# Side-chain changes in a nanobody designed against phosphopantetheine adenylyltransferase

The target is phosphopantetheine adenylyltransferase from Eubacteriales.

Target sequence: METKALYAGSFDPITIGHLDLIKRASKLHKELVVGIIRNPNKSAMLLPEERKQLIEKAVAPLKNVSVDIFEGLLADYVNSHGFNVVIRGLRTTSDFDSEIQMAQMNASLFSDNVEIVFLMTDPKFSFVSSSMIKEVHDLGGDVGDLVPKCVLEYLDNKKKENKKKTGR

Starting nanobody, numbered sequentially along its chain: QWQLVESGGGLVQAGGSLRLSCTASGFVEGALLEAWYRQTAGNEREWVAFIIFGVYTQYAKSVKGRFTISRDNAKNTVYLQMNSLKPEDTAVYYCATTFLLPDKELERHWGQGTPVTVSS

Backbone model:
Amino acid sequence: METKALYAGSFDPITIGHLDLIKRASKLHKELVVGIIRNPNKSAMLLPEERKQLIEKAVAPLKNVSVDIFEGLLADYVNSHGFNVVIRGLRTTSDFDSEIQMAQMNASLFSDNVEIVFLMTDPKFSFVSSSMIKEVHDLGGDVGDLVPKCVLEYLDNKKKENKKKTGR
Amino acid sequence: QWQLVESGGGLVQAGGSLRLSCTASGFVEGALLEAWYRQTAGNEREWVAFIIFGVYTQYAKSVKGRFTISRDNAKNTVYLQMNSLKPEDTAVYYCATTFLLPDKELERHWGQGTPVTVSS
């Protein structure tokens, strides 16, 4: 099946749960784009360009996967870039109602040839989210099992740079 | 507004055990991470253990293998089982819970603390 799929999110940062879903989705489609939503929200941990570089490193072995940054309405991006599939991940059953409502709203804005596809997160990653990574990192815990290696290395280097700046 | 209430602290001899409890006194939904911290006199609070959604746990090096964090969903309670206690475990122990608010902000709530003294 020759489909172009989009997996969109903030990826701030990308987690091992995201990466697992990207790997599985890349096997189902001819082309997969990981779309980083540029969000003007000032609470982001990483700049969109930093997220792009880290995701590109994490998915480098996957030859049909590319990374892009976009802003504005999801439907505008989808319709203007030739996507046939929009992938959503589901972590828990509690996500179903909100994800279905959002999917129905977005589906009314998509071109006729676009389908929304849900992929279930592997149960062993159901607790992993970018918000969880931020909290574990903030309290001083180890995120090594929760993020791709390149993300861990980046976060560790930022910690060292911050310590130098605060004179510790 | 709900509150975190710690209990189970006290005086114990080295080598002994205690089980700390942290109970939320109201409806609690959306907790991302539940943790135990401790604070010795003149020092900052340090994390001891955390549990995420009742399944994923981590421990500080100083307590790994001796302390166990767990959760009883029916009682809305988080436990810290402390075994093989040492005098250096003497501290005020605090539980904390992190929530994801509707506006996607994280908020950490603290209990009042429960003192633990380990005598040599």

All structures and binding outcomes here are computed predictions, and none has been measured.

## 1. Arginine in place of Leu33

The binder's Leu33, in CDR1, rests against the target's helical residues Met132, Glu135 and Leu139. With arginine in its place, the predicted association deteriorates sharply. No reliable complex is modelled. Although arginine could in principle pair with Glu135, this partly nonpolar surface probably suits a compact hydrocarbon better.

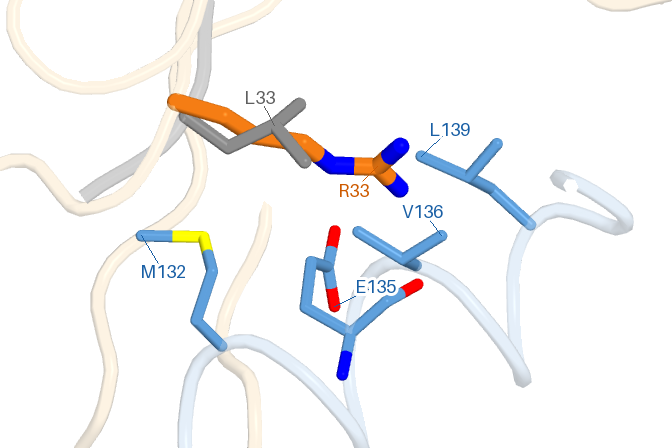
Arginine (orange) in place of Leu33 (gray), laid onto the earlier pose, with target Met132, Glu135, Val136 and Leu139 in blue. Throughout, dashed lines are the polar contacts of just the one model drawn; a bond that most other predictions lack is treated as absent in the text.

## 2. Leucine in place of Phe50

Phe50, in CDR2 of the starting design, covers target Val136 and Leu139. If leucine replaces it, binding is predicted to go down. The binder's placement becomes uncertain, perhaps because leucine covers this hydrophobic pair less fully than a broad ring does.

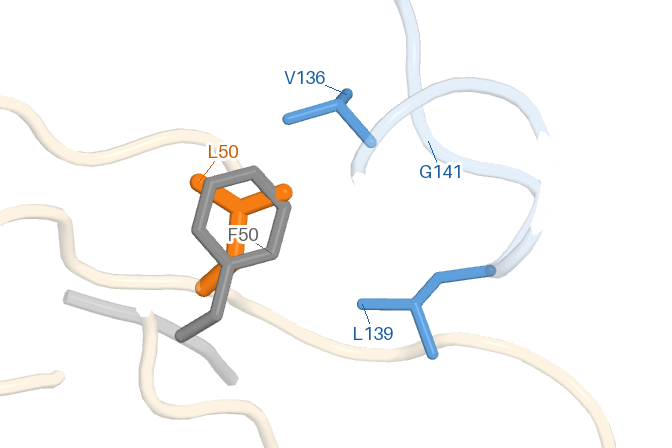
Leucine in place of Phe50, with target Val136, Leu139 and Gly141.

## 3. Methionine in place of Ile52

Ile52, also in CDR2, touches target Phe127 and Met132. The methionine variant's predicted affinity falls steeply, and its contacts cannot be assigned with confidence. Both residues are nonpolar, so the likely difficulty is methionine's longer, unbranched shape.

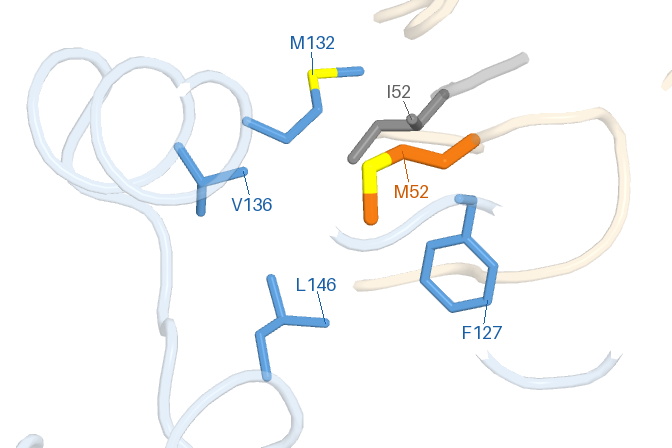
Methionine in place of Ile52, with target Phe127, Met132, Val136 and Leu146.

## 4. Valine in place of Ile52

This change trims one carbon from the same side chain, beside target Phe127 and Met132. The binder ends up binding far better in the prediction. Val52 keeps Met132 but lets go of Phe127, while binder Tyr56 now reaches Met132. A shorter branched residue may let its aromatic neighbour settle closer. This candidate becomes the best design so far.

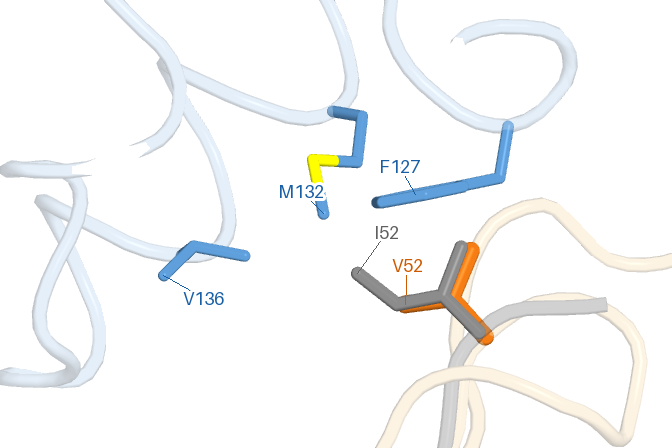
Valine in place of Ile52, with target Phe127, Met132 and Val136.

## 5. Leucine in place of Phe50, alongside Val52

In the Val52 design, Phe50 still lies over target Val136 and Leu139. Under the leucine variant, the modelled interaction is disfavoured. Leu50 retains both partners, and binder Tyr37 comes to touch Leu139. Reaching the same residues is apparently no substitute for the ring's fuller coverage, and Phe50 stays.

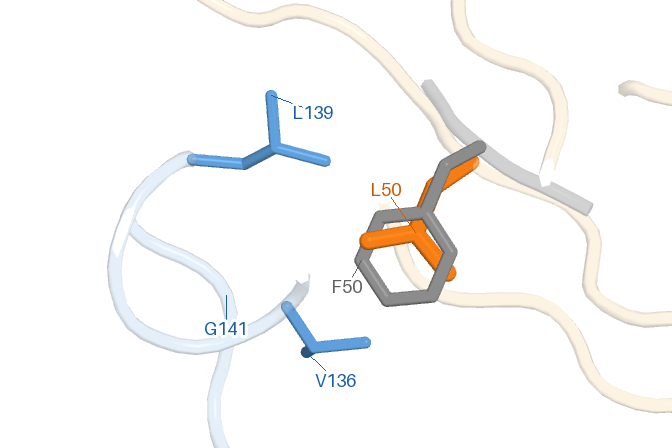
Leucine in place of Phe50, beside target Val136, Leu139 and Gly141.

## 6. Histidines in place of Leu32 and Gln58

Binder Leu32 meets target Ser131 and Met132, while binder Gln58 leans on target Asp142 and hydrogen-bonds to its backbone. With histidine at both positions, the computed association deteriorates greatly, leaving no dependable pose. Poorer nonpolar packing or a lost hydrogen bond could be responsible, but the two changes cannot be judged separately.

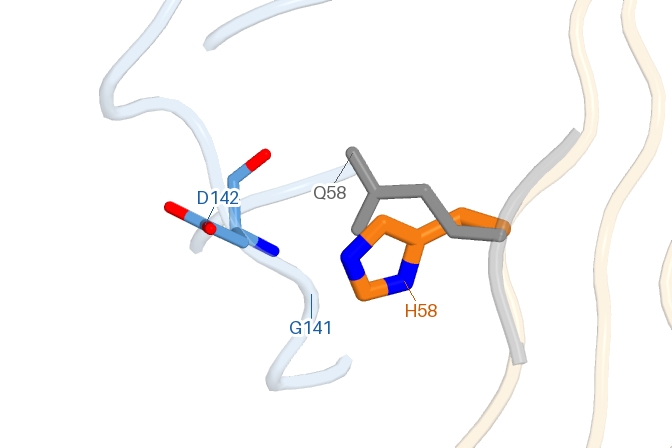
Histidine in place of Gln58, laid onto the earlier pose, with target Gly141 and Asp142.

## 7. Phenylalanine in place of Leu32

Here only Leu32, the CDR1 partner of target Ser131 and Met132, changes. If it becomes phenylalanine, binding is expected to drop a long way. Phe32 touches Met132 but not Ser131, and binder Tyr37 picks up target Leu139. The rigid ring probably fits this end of the helix less well than leucine.

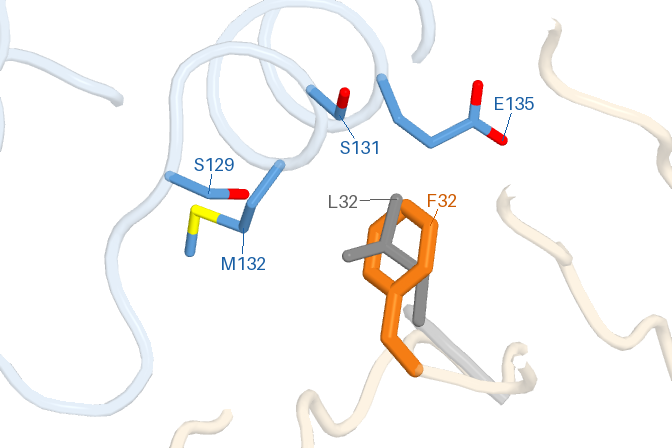
Phenylalanine in place of Leu32, with target Ser129, Ser131, Met132 and Glu135.

## 8. Arginine in place of Leu33, alongside Val52

In the best design so far, Leu33 contacts target Glu135 and Leu139. The arginine variant's predicted affinity decreases sharply. Again no trustworthy arrangement emerges, which suggests that a long, charged side chain is unwelcome here whether binder position 52 holds isoleucine or valine.

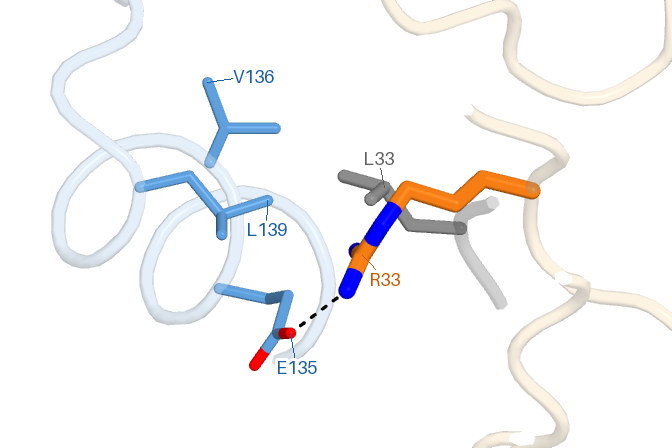
Arginine in place of Leu33, with target Glu135, Val136 and Leu139.

## 9. Leucine in place of Phe99

Phe99, in CDR3, makes no lasting contact with the target. Given leucine there, the binder ends up with better predicted binding. Leu99 has no steady partner either, so the contacts do not explain the gain. The change is carried forward together with Val52.

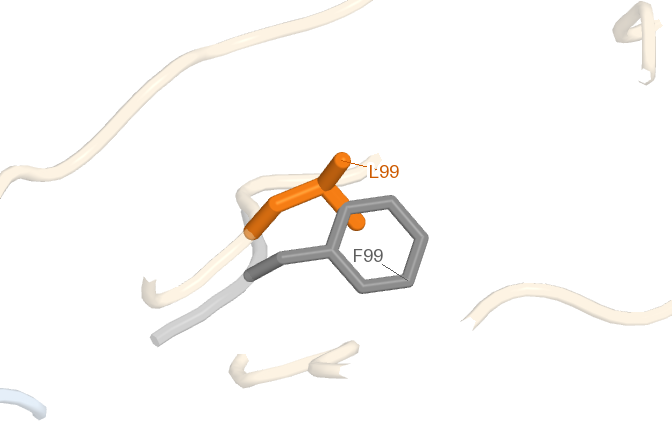
Leucine in place of Phe99, with no target residue near enough to draw.

## 10. Asparagine in place of Arg108

Arg108, in CDR3, forms salt bridges with target Glu135 and Asp138. Under the asparagine variant, interaction is predicted to be strongly disfavoured. Asn108 only grazes Glu135, and binder Leu33 loses touch with that residue, although Val52 gains target Phe127. A short, neutral amide presumably lacks both the reach and the charge to serve this acidic pair.

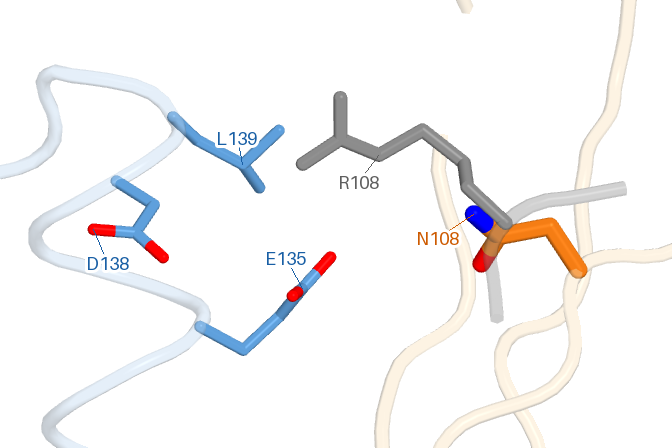
Asparagine in place of Arg108, with target Glu135, Asp138 and Leu139.

## 11. Tryptophan in place of Tyr56

Tyr56, in CDR2, sits among target Phe127, Met132 and Leu146. With tryptophan there, the modelled association deteriorates. Trp56 keeps those partners and adds Val136, and binder Val52 reaches Phe127. Elsewhere, however, Leu33 parts from target Glu135 and Arg108 loses its salt bridge to target Asp138. The larger ring may shift the binder, gaining local packing at the expense of the acidic site.

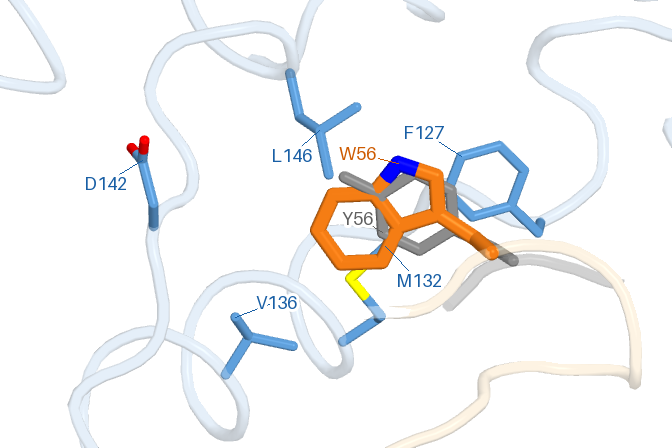
Tryptophan in place of Tyr56, with target Phe127, Met132, Val136 and Leu146.

## 12. Serine in place of Tyr56

This change keeps a hydroxyl but removes the ring that meets target Phe127, Met132 and Leu146. If it is applied, predicted binding goes down steeply. The binder finds no well-defined position, probably because a small polar residue leaves this hydrophobic patch uncovered.

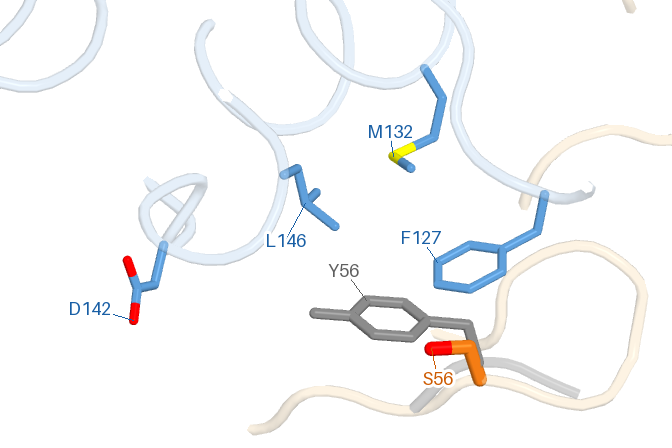
Serine in place of Tyr56, with target Phe127, Met132, Asp142 and Leu146.

## 13. Lysine in place of Thr98

Thr98, in CDR3, lies against target Glu135 and hydrogen-bonds to it. The lysine variant's computed affinity is much lower, and its pose is unresolved. Lysine complements the glutamate in charge, but it may be too long for a site where a short hydroxyl-bearing residue already reaches.

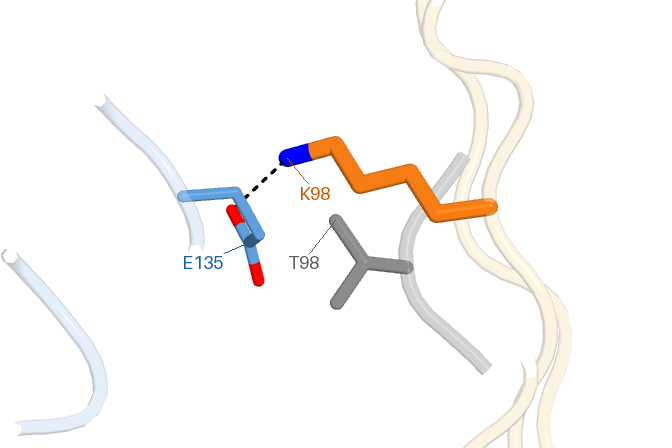
Lysine in place of Thr98, with target Glu135.

## 14. Arginine in place of Tyr56

A long, positive side chain now replaces the ring lying on target Phe127, Met132 and Leu146. This candidate ends up binding far worse in the prediction, with no reliable complex to inspect. Any attraction to nearby target Asp142 and Asp145 seems insufficient to repay the loss of aromatic packing.

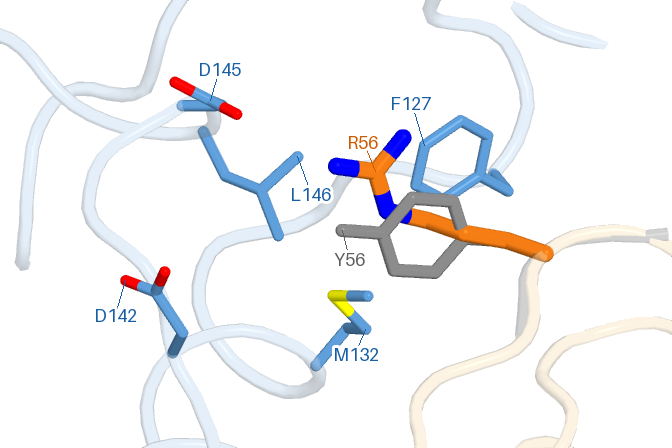
Arginine in place of Tyr56, laid onto the earlier pose, with target Phe127, Met132, Asp142, Asp145 and Leu146.

## 15. Aspartate in place of Glu29

Glu29, in CDR1, has no persistent partner on the target. Under the aspartate variant, the predicted interaction is essentially unaffected. Asp29 likewise makes no steady contact, so shortening the side chain while keeping its charge probably matters little. Glu29 is retained.

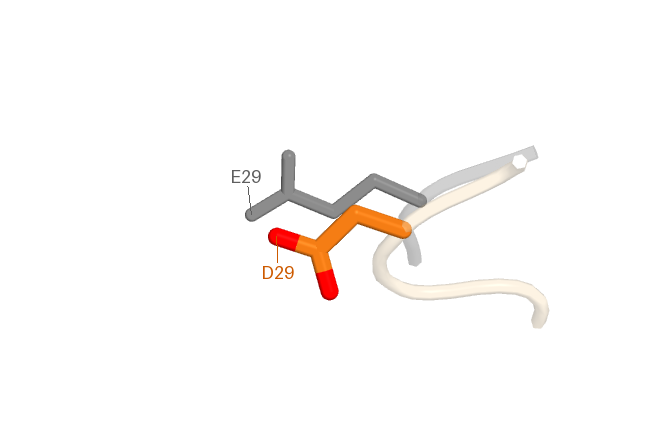
Aspartate in place of Glu29, with no target residue near enough to draw.

## 16. Valine in place of Ala31 and glutamate in place of Phe53

Binder Ala31 has no regular contact with the target, whereas Phe53, in CDR2, touches target Phe127. With both changes, the predicted association improves. Val31 still lacks a steady partner, and Glu53 still rests on Phe127, so that contact does not require a ring. The contacts do not explain the gain, and neither change can be credited alone. Both join the best design so far.

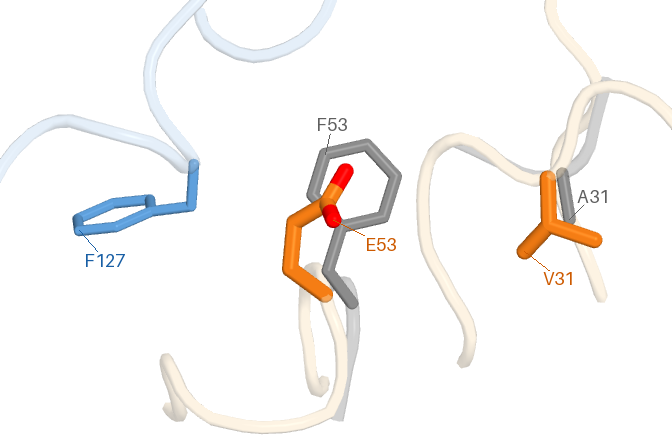
Glutamate in place of Phe53 and valine in place of Ala31, with target Phe127.

## 17. Valine in place of Tyr56

In the updated design, Tyr56 still spans target Phe127, Met132 and Leu146. If valine takes its place, binding is predicted to fall sharply. Val56 reaches only Phe127, which binder Glu53 no longer touches, while binder Tyr37 gains target Leu139. Valine is nonpolar but appears too small to cover the patch.

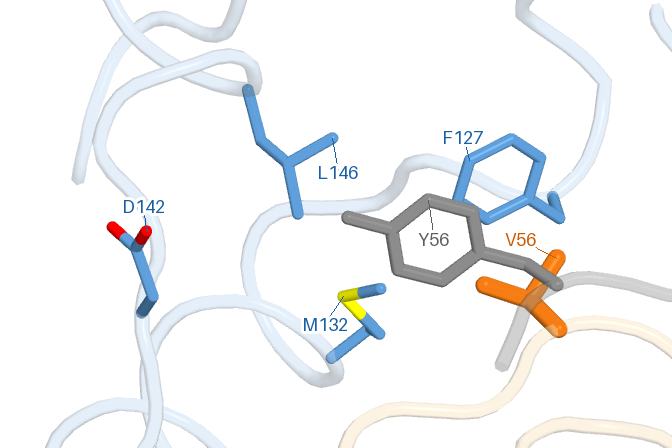
Valine in place of Tyr56, with target Phe127, Met132, Asp142 and Leu146.

## What the target wants from a binder

Candidate 16 ranks highest overall. It differs from the start by Val31, Val52, Glu53 and Leu99, is predicted to bind far better, and has a confidently modelled interface.

Its sequence: QWQLVESGGGLVQAGGSLRLSCTASGFVEGVLLEAWYRQTAGNEREWVAFIVEGVYTQYAKSVKGRFTISRDNAKNTVYLQMNSLKPEDTAVYYCATTLLLPDKELERHWGQGTPVTVSS

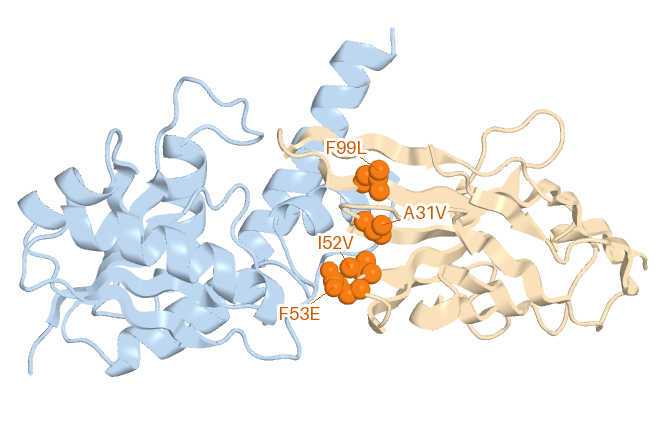
The whole final complex, with the target pale blue, the binder pale orange and the side chains that differ from the start as orange spheres.

The predictions favour closely fitted nonpolar side chains over the target's helix and its flanking loops. On the binder, these are Leu32 against Ser131 and Met132, Leu33 against Glu135 and Leu139, and the Phe50 ring over Val136 and Leu139. Position 52 does best with a small, branched valine. Next to it, Tyr56 spans target Phe127, Met132 and Leu146 and outranks the larger, smaller and charged alternatives tried.

The favoured polar groups match their partners in reach as well as chemistry. Binder Arg108 pairs with target Glu135 and Asp138, and the short Thr98 hydrogen-bonds to Glu135. Binder Gln58 and Trp47 hydrogen-bond to the target backbone at Asp142 and Leu139 respectively, and Trp47 also covers target Gly140 and Gly141, though neither binder residue is varied on its own.

The predictions argue against long positive side chains at binder positions 33, 56 and 98, extra bulk at 32, 52 or 56, and removal of the rings at 50 and 56 or the charge at 108. They favour keeping this core snug and exploring around it, where Leu99 and the Val31 and Glu53 pair improve the computed binding.